# Shaping a nanobody against a UPF0235 protein

Our target is the UPF0235 protein DEP26_05345 from the Parcubacteria group.

Target sequence: MILTLFVKPNARENAILEWVDKDTLKVSVKATPEKGKANKELIQFLSNEWNIPKSAIVITRGITAKIKQLTISNEYQKQLKQKHPS

Starting nanobody: QVQLVESGGGLVQAGGSLRLSCAASGSLSNVDIMGWYRQAPGKQRELVAAILSDGQTHYADSVKGRFTISRDNAKNTVYLQMNSLKPGDTAVYYCNLSLYSGSTYGSYWGQGTQVTVSS

This is the structural model for those sequences.
Amino acid sequence: MILTLFVKPNARENAILEWVDKDTLKVSVKATPEKGKANKELIQFLSNEWNIPKSAIVITRGITAKIKQLTISNEYQKQLKQKHPS
Amino acid sequence: QVQLVESGGGLVQAGGSLRLSCAASGSLSNVDIMGWYRQAPGKQRELVAAILSDGQTHYADSVKGRFTISRDNAKNTVYLQMNSLKPGDTAVYYCNLSLYSGSTYGSYWGQGTQVTVSS
């Protein structure tokens, strides 16, 4: 499962701000935009939010960018779709 | 709050070009993302292109190399130049803008503009 994320760093809170379409979401993180810190916090936040292991979440494009692609292990794909309000 | 008005849609033959515009008005502090989405009949809405306040851009793979997103910050307007159009690009195109008012997140949609590409 591949997701496109628009990440706003340096925010007041970690949040899923909006599912803009089935594969696109806007997310805020509190961490500064430093390459490794925001990514770690993003992965930890989504792992907790979706109740899936951190190893299931891989940033496959945009490691240093605000626009990222994440690959989610397919075994959790059905679980994520149930959490996405439509 | 914020209002978005799309224009520039229409009917065009395959291989042709169109330029979409989206003018934003209202309380436009801390605009974060402006983007274009499209929805074809019987399909779910999908991301086409987005541009961040820092100029970073993203394109769907299906339009990369053919479409160009740009913004005019002085006019609070985002554009989508669509070249080498294909029948599969036929959809209603929606502008989206997200911003923060203080700490409050806002997301706004335009009414949509129809793009029809004939073979």
């Amino acid at each position: 499962m591949i997701l496109t994320l628009f990440v706003k760093p340096n925010a007041r809170e970690n949040a899923i701000l909006e599912w803009v379409d089935k594969d696109t979401l806007k997310v805020s993180v509190k961490a500064t935009p430093e390459k490794g810190k925001a990514n770690k916090e993003l992965i930890q936040f989504l792992s907790n939010e979706w109740n899936i292991p951190k190893s299931a979440i891989v940033i496959t494009r945009g490691i240093t960018a605000k626009i990222k692609q994440l690959t989610i292990s397919n075994e959790y794909q059905k679980q994520l779709k149930q959490k996405h309000p439509s | 709050q914020v209002q978005l008005v799309e224009s520039g849609g229409g009917l065009v033959q395959a291989g042709g070009s169109l330029r979409l515009s989206c003018a934003a008005s209202g309380s436009l502090s801390n605009v974060d993302i402006m983007g274009w989405y499209r929805q074809a009949p019987g399909k779910q809405r999908e991301l086409v292109a987005a541009i961040l306040s820092d100029g970073q851009t993203h394109y769907a793979d299906s339009v990369k190399g053919r479409f160009t997103i740009s913004r005019d910050n002085a006019k609070n307007t985002v554009y989508l130049q669509m070249n080498s159009l294909k029948p599969g690009d036929t959809a209603v195109y929606y502008c989206n803008l997200s911003l923060y008012s203080g700490s409050t997140y806002g997301s706004y949609w335009g009414q949509g503009t129809q793009v029809t590409v004939s073979s």

In the starting design, CDR2 lies against target Ala65, Lys66 and Ile67, while CDR3 reaches target Lys8, Leu17, Glu18 and Lys26. Binder Ile33, Leu47 and Ala50 gather around target Phe6, and the framework meets target Val20 through Lys22. Numbering is sequential along each chain, without an antibody scheme.

All structures and mutation effects here are computed rather than measured. Each mutant is built on and compared with the best design so far, called the reference.

## 1. Asp54Ser and Tyr100Ser

Binder Asp54 forms a salt bridge with target Lys66, and binder Tyr100 rests against target Lys8. The prediction is a regression from the reference. Ser100 still touches Lys8 and adds a hydrogen bond, but Ser54 has no steady partner, so the lost salt bridge is a plausible cost.

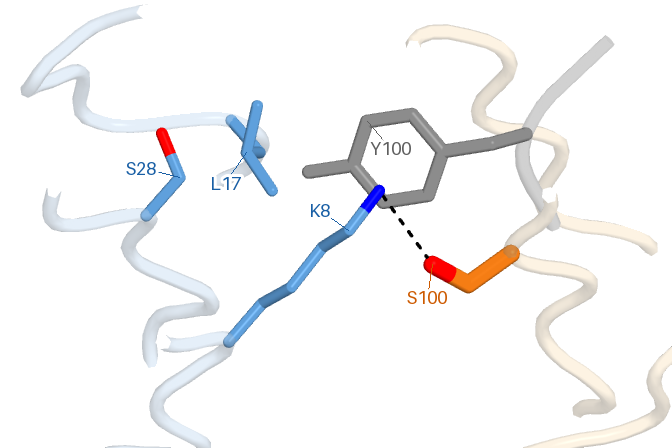
Tyr100Ser, with the old side chain gray, the new one orange, and target Lys8, Leu17 and Ser28 blue. In every panel, a dashed line is a polar contact in that particular model; some don't hold up in repeat predictions, and the text doesn't count them.

## 2. Leu52Ile and Tyr100Phe

Binder Leu52 lies against target Lys66 and Ile67; Tyr100 meets target Lys8. The pair has essentially no predicted effect and is not kept. Ile52 preserves both contacts, and Phe100 keeps Lys8 while adding target Leu17. The tyrosine hydroxyl seems dispensable.

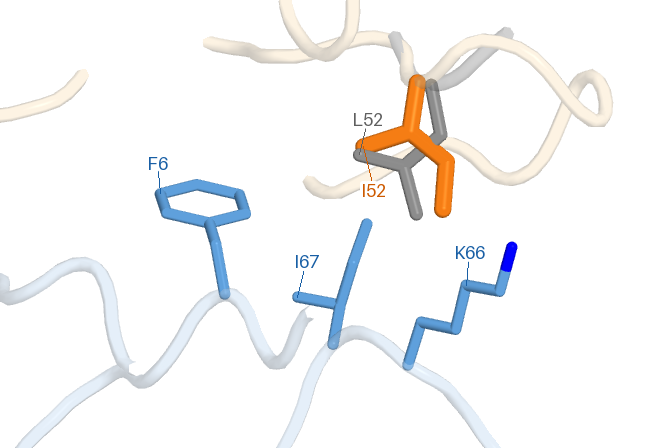
Leu52Ile beside target Phe6, Lys66 and Ile67.

## 3. Tyr100Lys and Ser103Asn

In CDR3, Tyr100 and Ser103 touch target Lys8 and Arg12, respectively. Predicted binding deteriorates sharply, and the nanobody cannot be placed with confidence. A lysine near two positive target residues may be repelled, though the asparagine could also contribute.

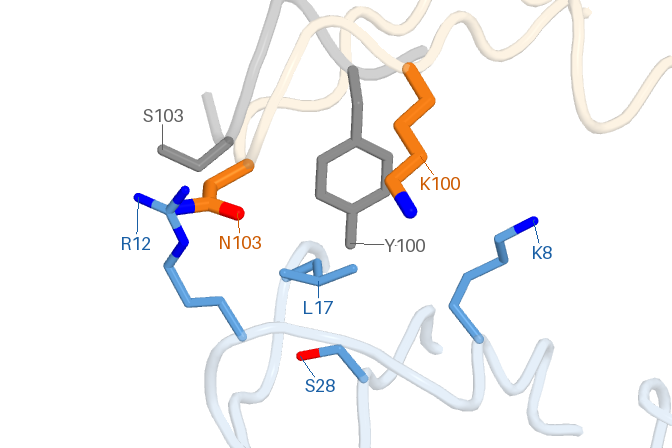
Tyr100Lys and Ser103Asn near target Lys8 and Arg12.

## 4. Gln56Asp and Ser107Glu

Binder Gln56 touches target Ala65 and hydrogen-bonds to the target's Lys66 backbone; binder Ser107 hydrogen-bonds to target Glu18. Together, the mutations appear to disfavor modelled binding strongly. No reliable pose emerges, but replacing a partner of Glu18 with another acid plausibly causes repulsion.

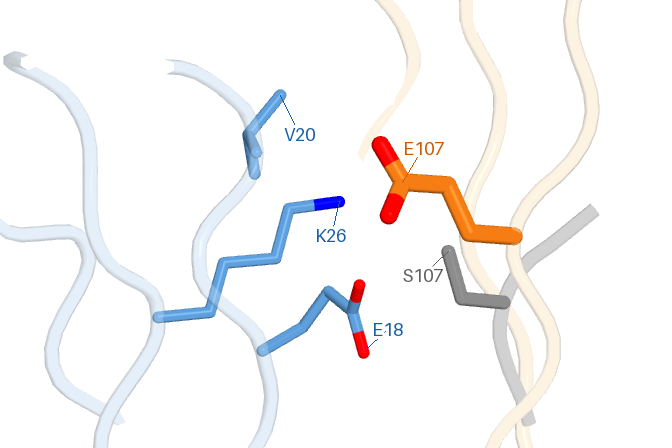
Ser107Glu near target Glu18, Val20 and Lys26.

## 5. Gln56Glu and His58Phe

In CDR2, Gln56 meets target Ala65 and Lys66, while His58 touches target Thr4 and Ile67. Predicted binding after these mutations is stronger, and this mutant becomes the reference.

Glu56 lies along target Ala65 through Ile67, hydrogen-bonding to the backbone of both Lys66 and Ile67. Phe58 adds target Gln69 to the histidine's contacts. A carboxylate suits backbone NH groups, and a phenyl ring suits the nonpolar Ile67, so either mutation could help.

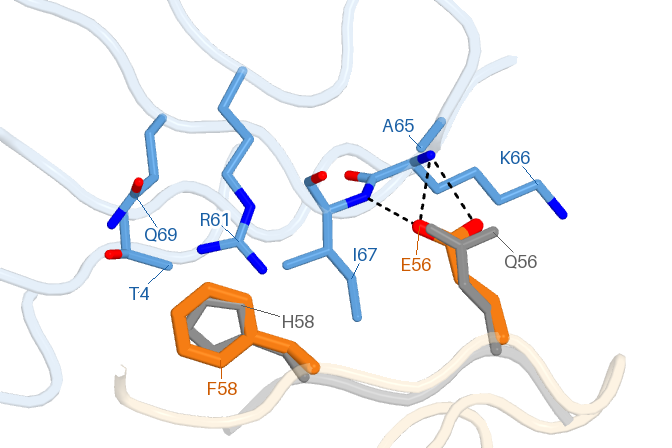
Gln56Glu and His58Phe with target Thr4, Ala65, Lys66, Ile67 and Gln69.

## 6. Ser98Trp and Tyr100Ser

In CDR3, Ser98 touches target Lys26 and Tyr100 touches target Lys8. Against the reference, this mutant ranks far lower for predicted binding. Trp98 reaches target Leu17, Glu18 and Lys26, but binder Tyr105 loses the latter two, and Ser100 only grazes Lys8. The bulky indole may displace its neighbor.

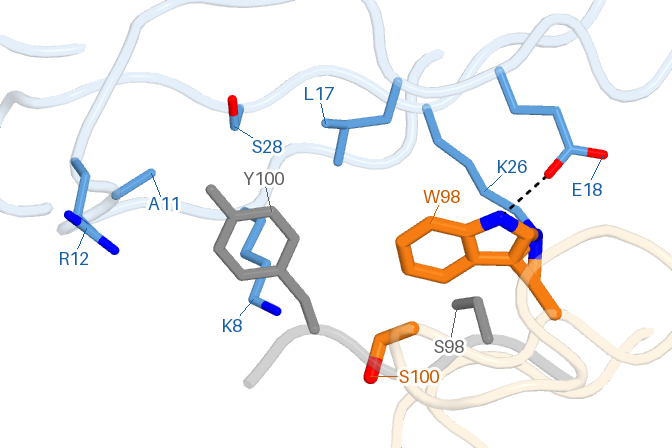
Ser98Trp and Tyr100Ser among target Lys8, Leu17, Glu18 and Lys26.

## 7. Phe58Tyr and Tyr100Lys

Binder Phe58 contacts target Thr4, Ile67 and Gln69; Tyr100 contacts target Lys8. The computed result is a step back. Tyr58 hydrogen-bonds to Gln69 and trades Thr4 for target Arg61, Lys100 hardly reaches Lys8, and framework contacts rearrange. Repulsion between the lysines is again a possible cause.

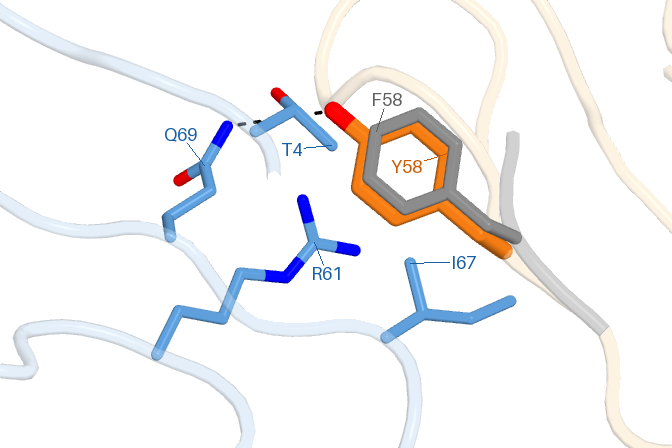
Phe58Tyr beside target Thr4, Arg61, Ile67 and Gln69.

## 8. Asp32Arg and Asn96Trp

Asp32 in CDR1 grazes target Lys8, and Asn96 in CDR3 hydrogen-bonds to target Lys26. The prediction is strongly unfavorable, with no dependable pose. Arginine may be repelled by the target's lysines, or tryptophan may not fit the asparagine's space.

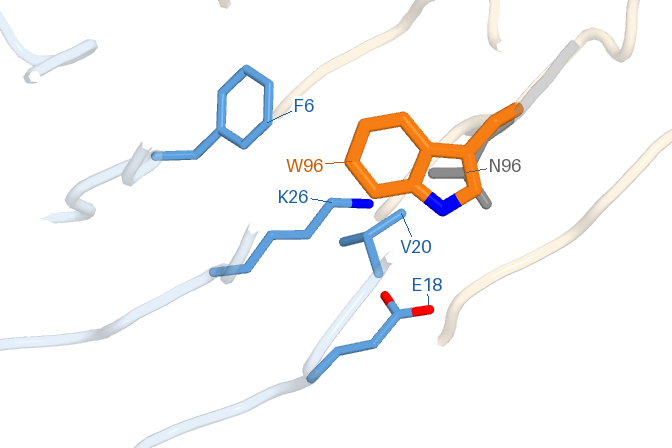
Asn96Trp, laid onto the reference pose, near target Phe6, Glu18, Val20 and Lys26.

## 9. Glu56Trp and Ser107Asn

Binder Glu56 holds the target backbone at Lys66 and Ile67; Ser107 hydrogen-bonds to target Glu18. Modelled binding deteriorates greatly, leaving the placement uncertain. Tryptophan cannot accept hydrogen bonds as a carboxylate does, which may matter, but disturbing Ser107 could matter too.

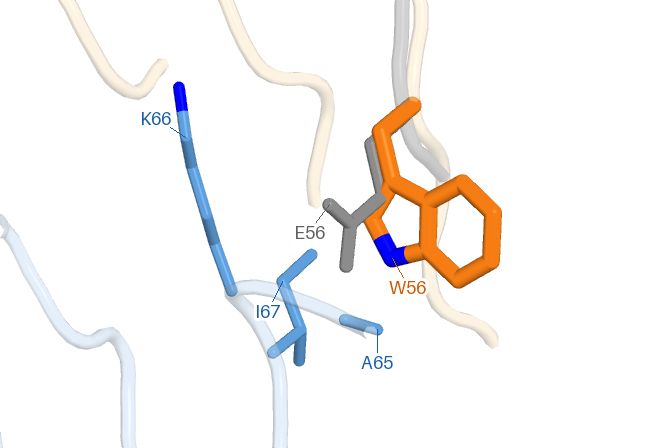
Glu56Trp, laid onto the reference pose, beside target Ala65, Lys66 and Ile67.

## 10. Asp32Trp and Ser98Glu

Binder Asp32 scarcely meets target Lys8, while Ser98 touches target Lys26. As a pair, the mutations appear to disfavor predicted binding. Trp32 spreads over target Phe6 through Lys8, Leu17 and Lys26. Glu98 forms a salt bridge with Lys26 but sits near target Glu18, and binder Tyr105 loses Lys26. Repulsion and displaced contacts may outweigh the additions.

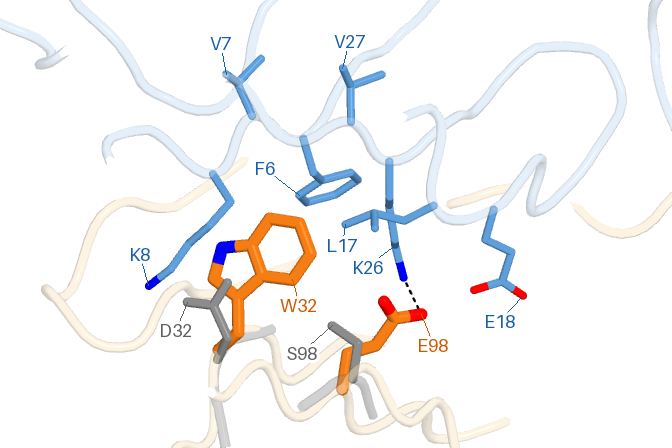
Asp32Trp and Ser98Glu among target Phe6, Lys8, Glu18 and Lys26.

## 11. Ile33Leu and Thr57Ser

Binder Ile33 rests on target Phe6 and Lys26; Thr57 brushes target Ile67. Expected binding afterward is about the same, so the reference stays. Both replacements keep those contacts, although binder Ser98 loses Lys26. Similar side chains seem tolerated here.

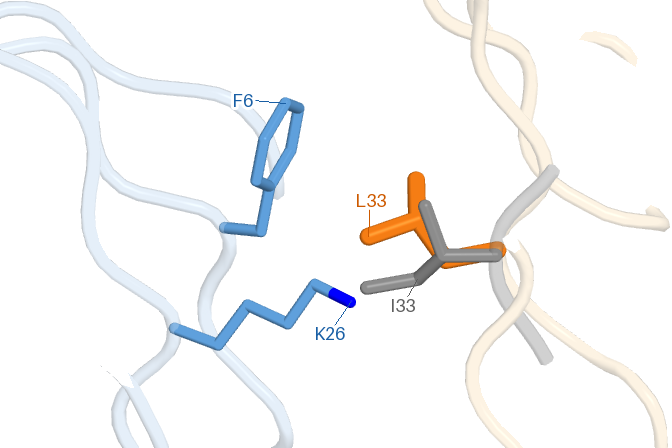
Ile33Leu against target Phe6 and Lys26.

## 12. Thr57Asp and Asn96Lys

Binder Thr57 skims target Ile67, and Asn96 hydrogen-bonds to target Lys26. This mutant ranks far below the reference in predicted binding. Asp57 stays peripheral, while Lys96 switches to a salt bridge with target Glu18 and binder Asp32 pairs with Lys26. CDR2 loses contacts with target Ala65 and Gln69, suggesting that the new salt bridges come with a poorer overall fit.

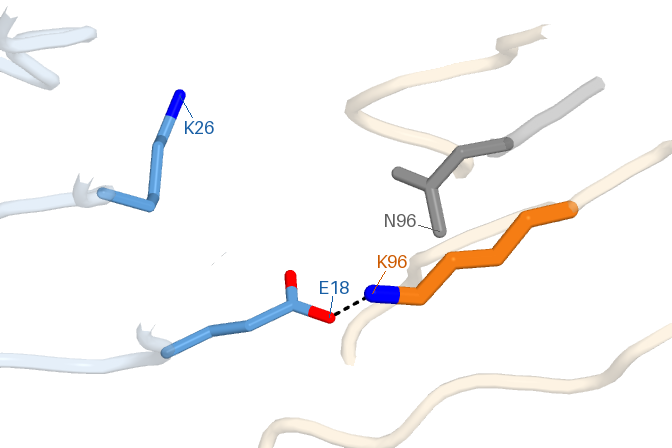
Asn96Lys near target Glu18 and Lys26.

## 13. Leu52Tyr and Glu56Met

Binder Leu52 and Glu56 both lie against target Lys66 and Ile67. The prediction is a large regression. Tyr52 adds target Phe6 and hydrogen bonds to the target backbone at Val7 and Lys66, but Met56 loses the glutamate's backbone bonds. That loss, or crowding by tyrosine, may be responsible.

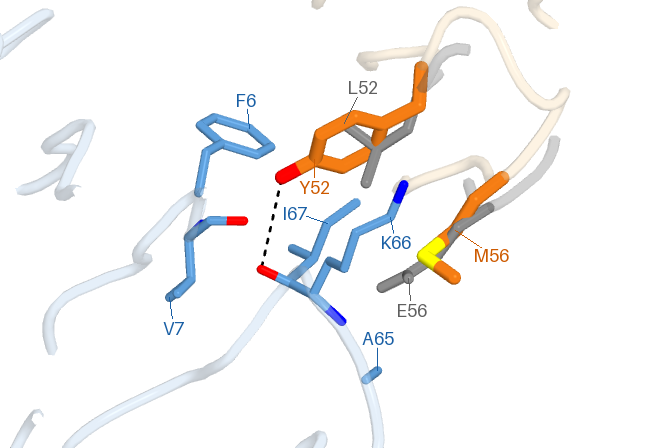
Leu52Tyr and Glu56Met with target Phe6, Val7, Lys66 and Ile67.

## 14. Ala50Asp and Ser98Gly

Binder Ala50 sits on target Phe6, and Ser98 on target Lys26. The computed effect is unfavorable. Asp50 still meets Phe6, Gly98 nearly loses Lys26, and binder Glu56 slips from target Ala65 and Lys66. Pressing a charge against a nonpolar ring is probably costly, though glycine may also loosen CDR3.

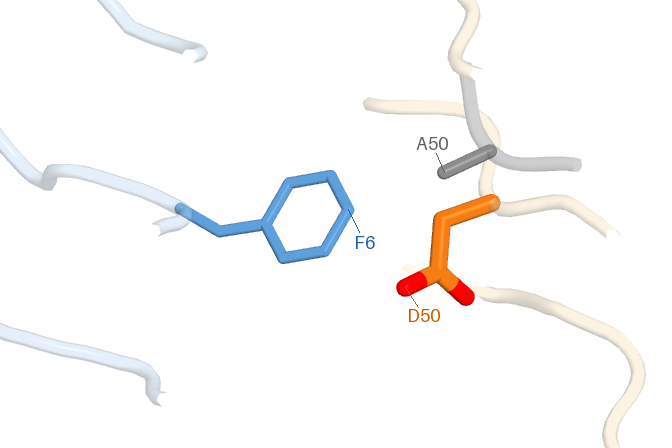
Ala50Asp against target Phe6.

## 15. Phe58His and Tyr105Phe

Binder Phe58 touches target Thr4, Ile67 and Gln69. Binder Tyr105 contacts target Leu17, Glu18 and Lys26, hydrogen-bonding to Glu18. Predicted binding holds roughly steady, and the reference stays. His58 loses Gln69, while Phe105 loses only the hydrogen bond. Restoring histidine at little apparent cost hints that Glu56 matters more in mutant 5, although Tyr105Phe clouds the comparison.

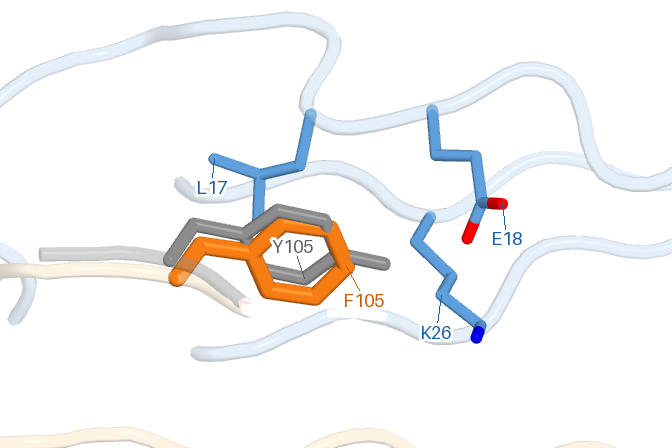
Tyr105Phe beside target Leu17, Glu18 and Lys26.

## 16. Glu56Asp and Tyr105Met

Binder Glu56 lines target Ala65 through Ile67, and Tyr105 spans target Leu17, Glu18 and Lys26. Taken together, the mutations appear to weaken modelled binding. Asp56 merely brushes Ile67, and Met105 retains only Leu17. Aspartate may be too short to reach the backbone, and methionine may cover this surface less well than a ring.

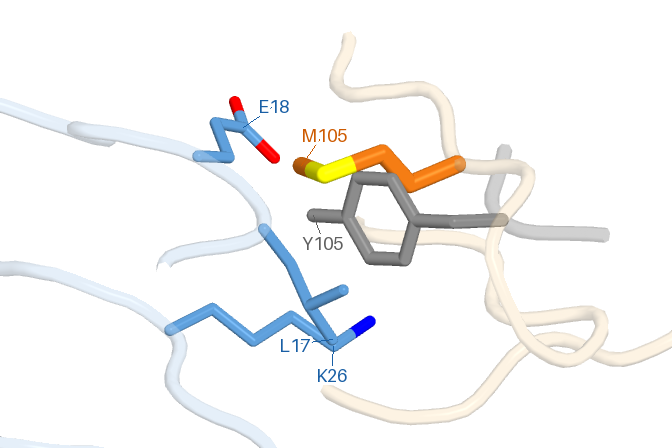
Tyr105Met beside target Leu17, Glu18 and Lys26.

## 17. Leu99Asn and Gly102Asp

Neither Leu99 nor Gly102 in CDR3 has a steady target contact. Binding after these mutations is predicted to be stronger, and both join the reference.

Asn99 makes a backbone hydrogen bond with target Lys26, while Asp102 only grazes target Leu17. Binder Tyr100 gains target Phe6, binder Arg45 forms a salt bridge with target Asp21, and binder Tyr59 gains a backbone hydrogen bond with target Arg61. Binder Tyr37 and Leu47 lose their earlier contacts. The same framework shift occurs in mutant 7, so a reseated CDR3 is the likelier explanation, with neither mutation isolated.

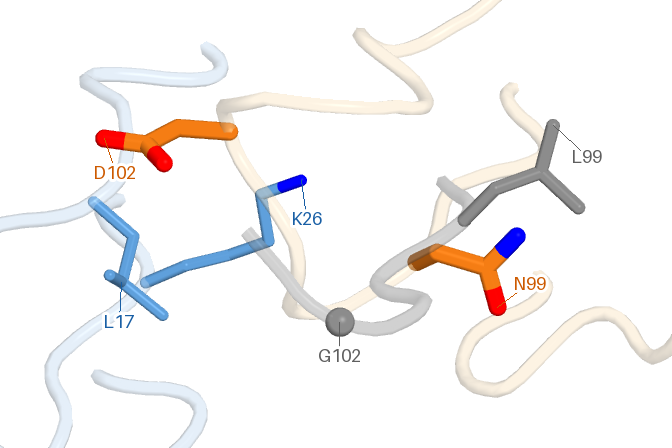
Leu99Asn and Gly102Asp near target Leu17 and Lys26, with the old binder laid onto the new pose.

## 18. Leu52Lys and Phe58Ile

Binder Leu52 touches target Lys66 and Ile67; Phe58 now contacts target Thr4, Arg61, Ile67 and Gln69. Compared with the reference, this mutant ranks much lower for predicted binding. Lys52 keeps its neighbors but may repel Lys66. Ile58 trades Thr4 and Arg61 for target Phe6, and the framework's salt bridges to target Asp21 and Arg61 disappear.

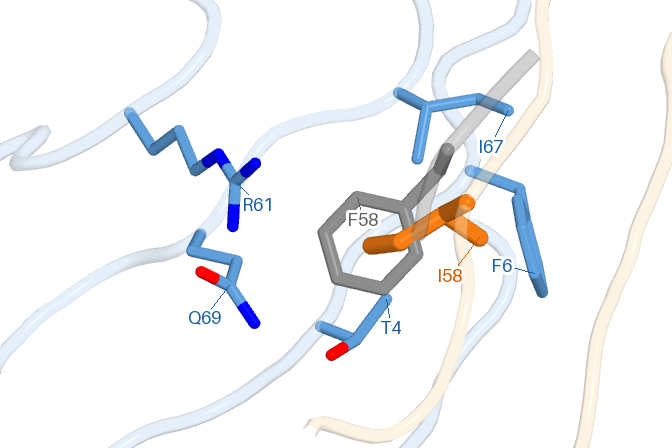
Phe58Ile among target Thr4, Phe6, Arg61, Ile67 and Gln69.

## The final design

The best design is mutant 17, carrying Gln56Glu, His58Phe, Leu99Asn and Gly102Asp. Its predicted binding is far better than the starting design's, and its interface is confidently modelled.

Final sequence: QVQLVESGGGLVQAGGSLRLSCAASGSLSNVDIMGWYRQAPGKQRELVAAILSDGETFYADSVKGRFTISRDNAKNTVYLQMNSLKPGDTAVYYCNLSNYSDSTYGSYWGQGTQVTVSS

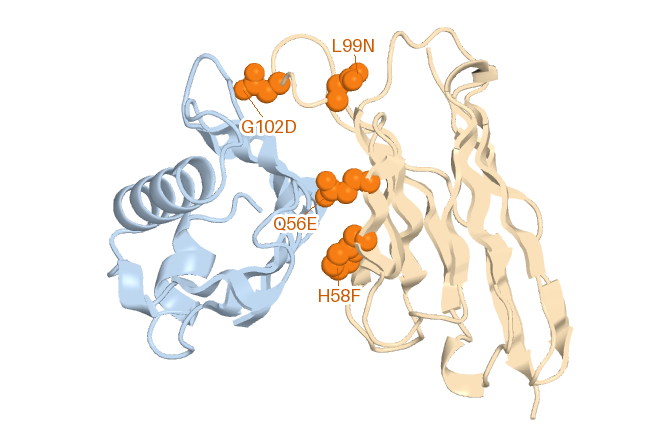
The final complex, with the target pale blue, the binder pale orange and the mutated side chains as orange spheres.

## What this target wants

Along the target's Ala65 to Ile67 stretch, the predictions favor glutamate at binder position 56, long enough to hydrogen-bond to the backbone. They favor an aliphatic residue at 52, an acid at 54 facing target Lys66, and phenylalanine or histidine at 58. Target Phe6 suits nonpolar partners: alanine at 50 and isoleucine or leucine at 33.

In CDR3, the predictions favor aromatic rings at 100 and 105, with hydroxyls apparently optional, although 105 is not among the final design's main contacts. They also favor serine at 107 facing target Glu18, and Asn99 together with Asp102. Binder Arg45 and Asp61 add salt bridges to target Asp21 and Arg61.

Because the mutations come in pairs, warnings about single positions remain inferences. The predictions argue against lysine at 52 or 100, acids at 50, 98 or 107, and large residues at 96 or 98. Extra contacts often fail to improve predicted binding when they displace existing ones.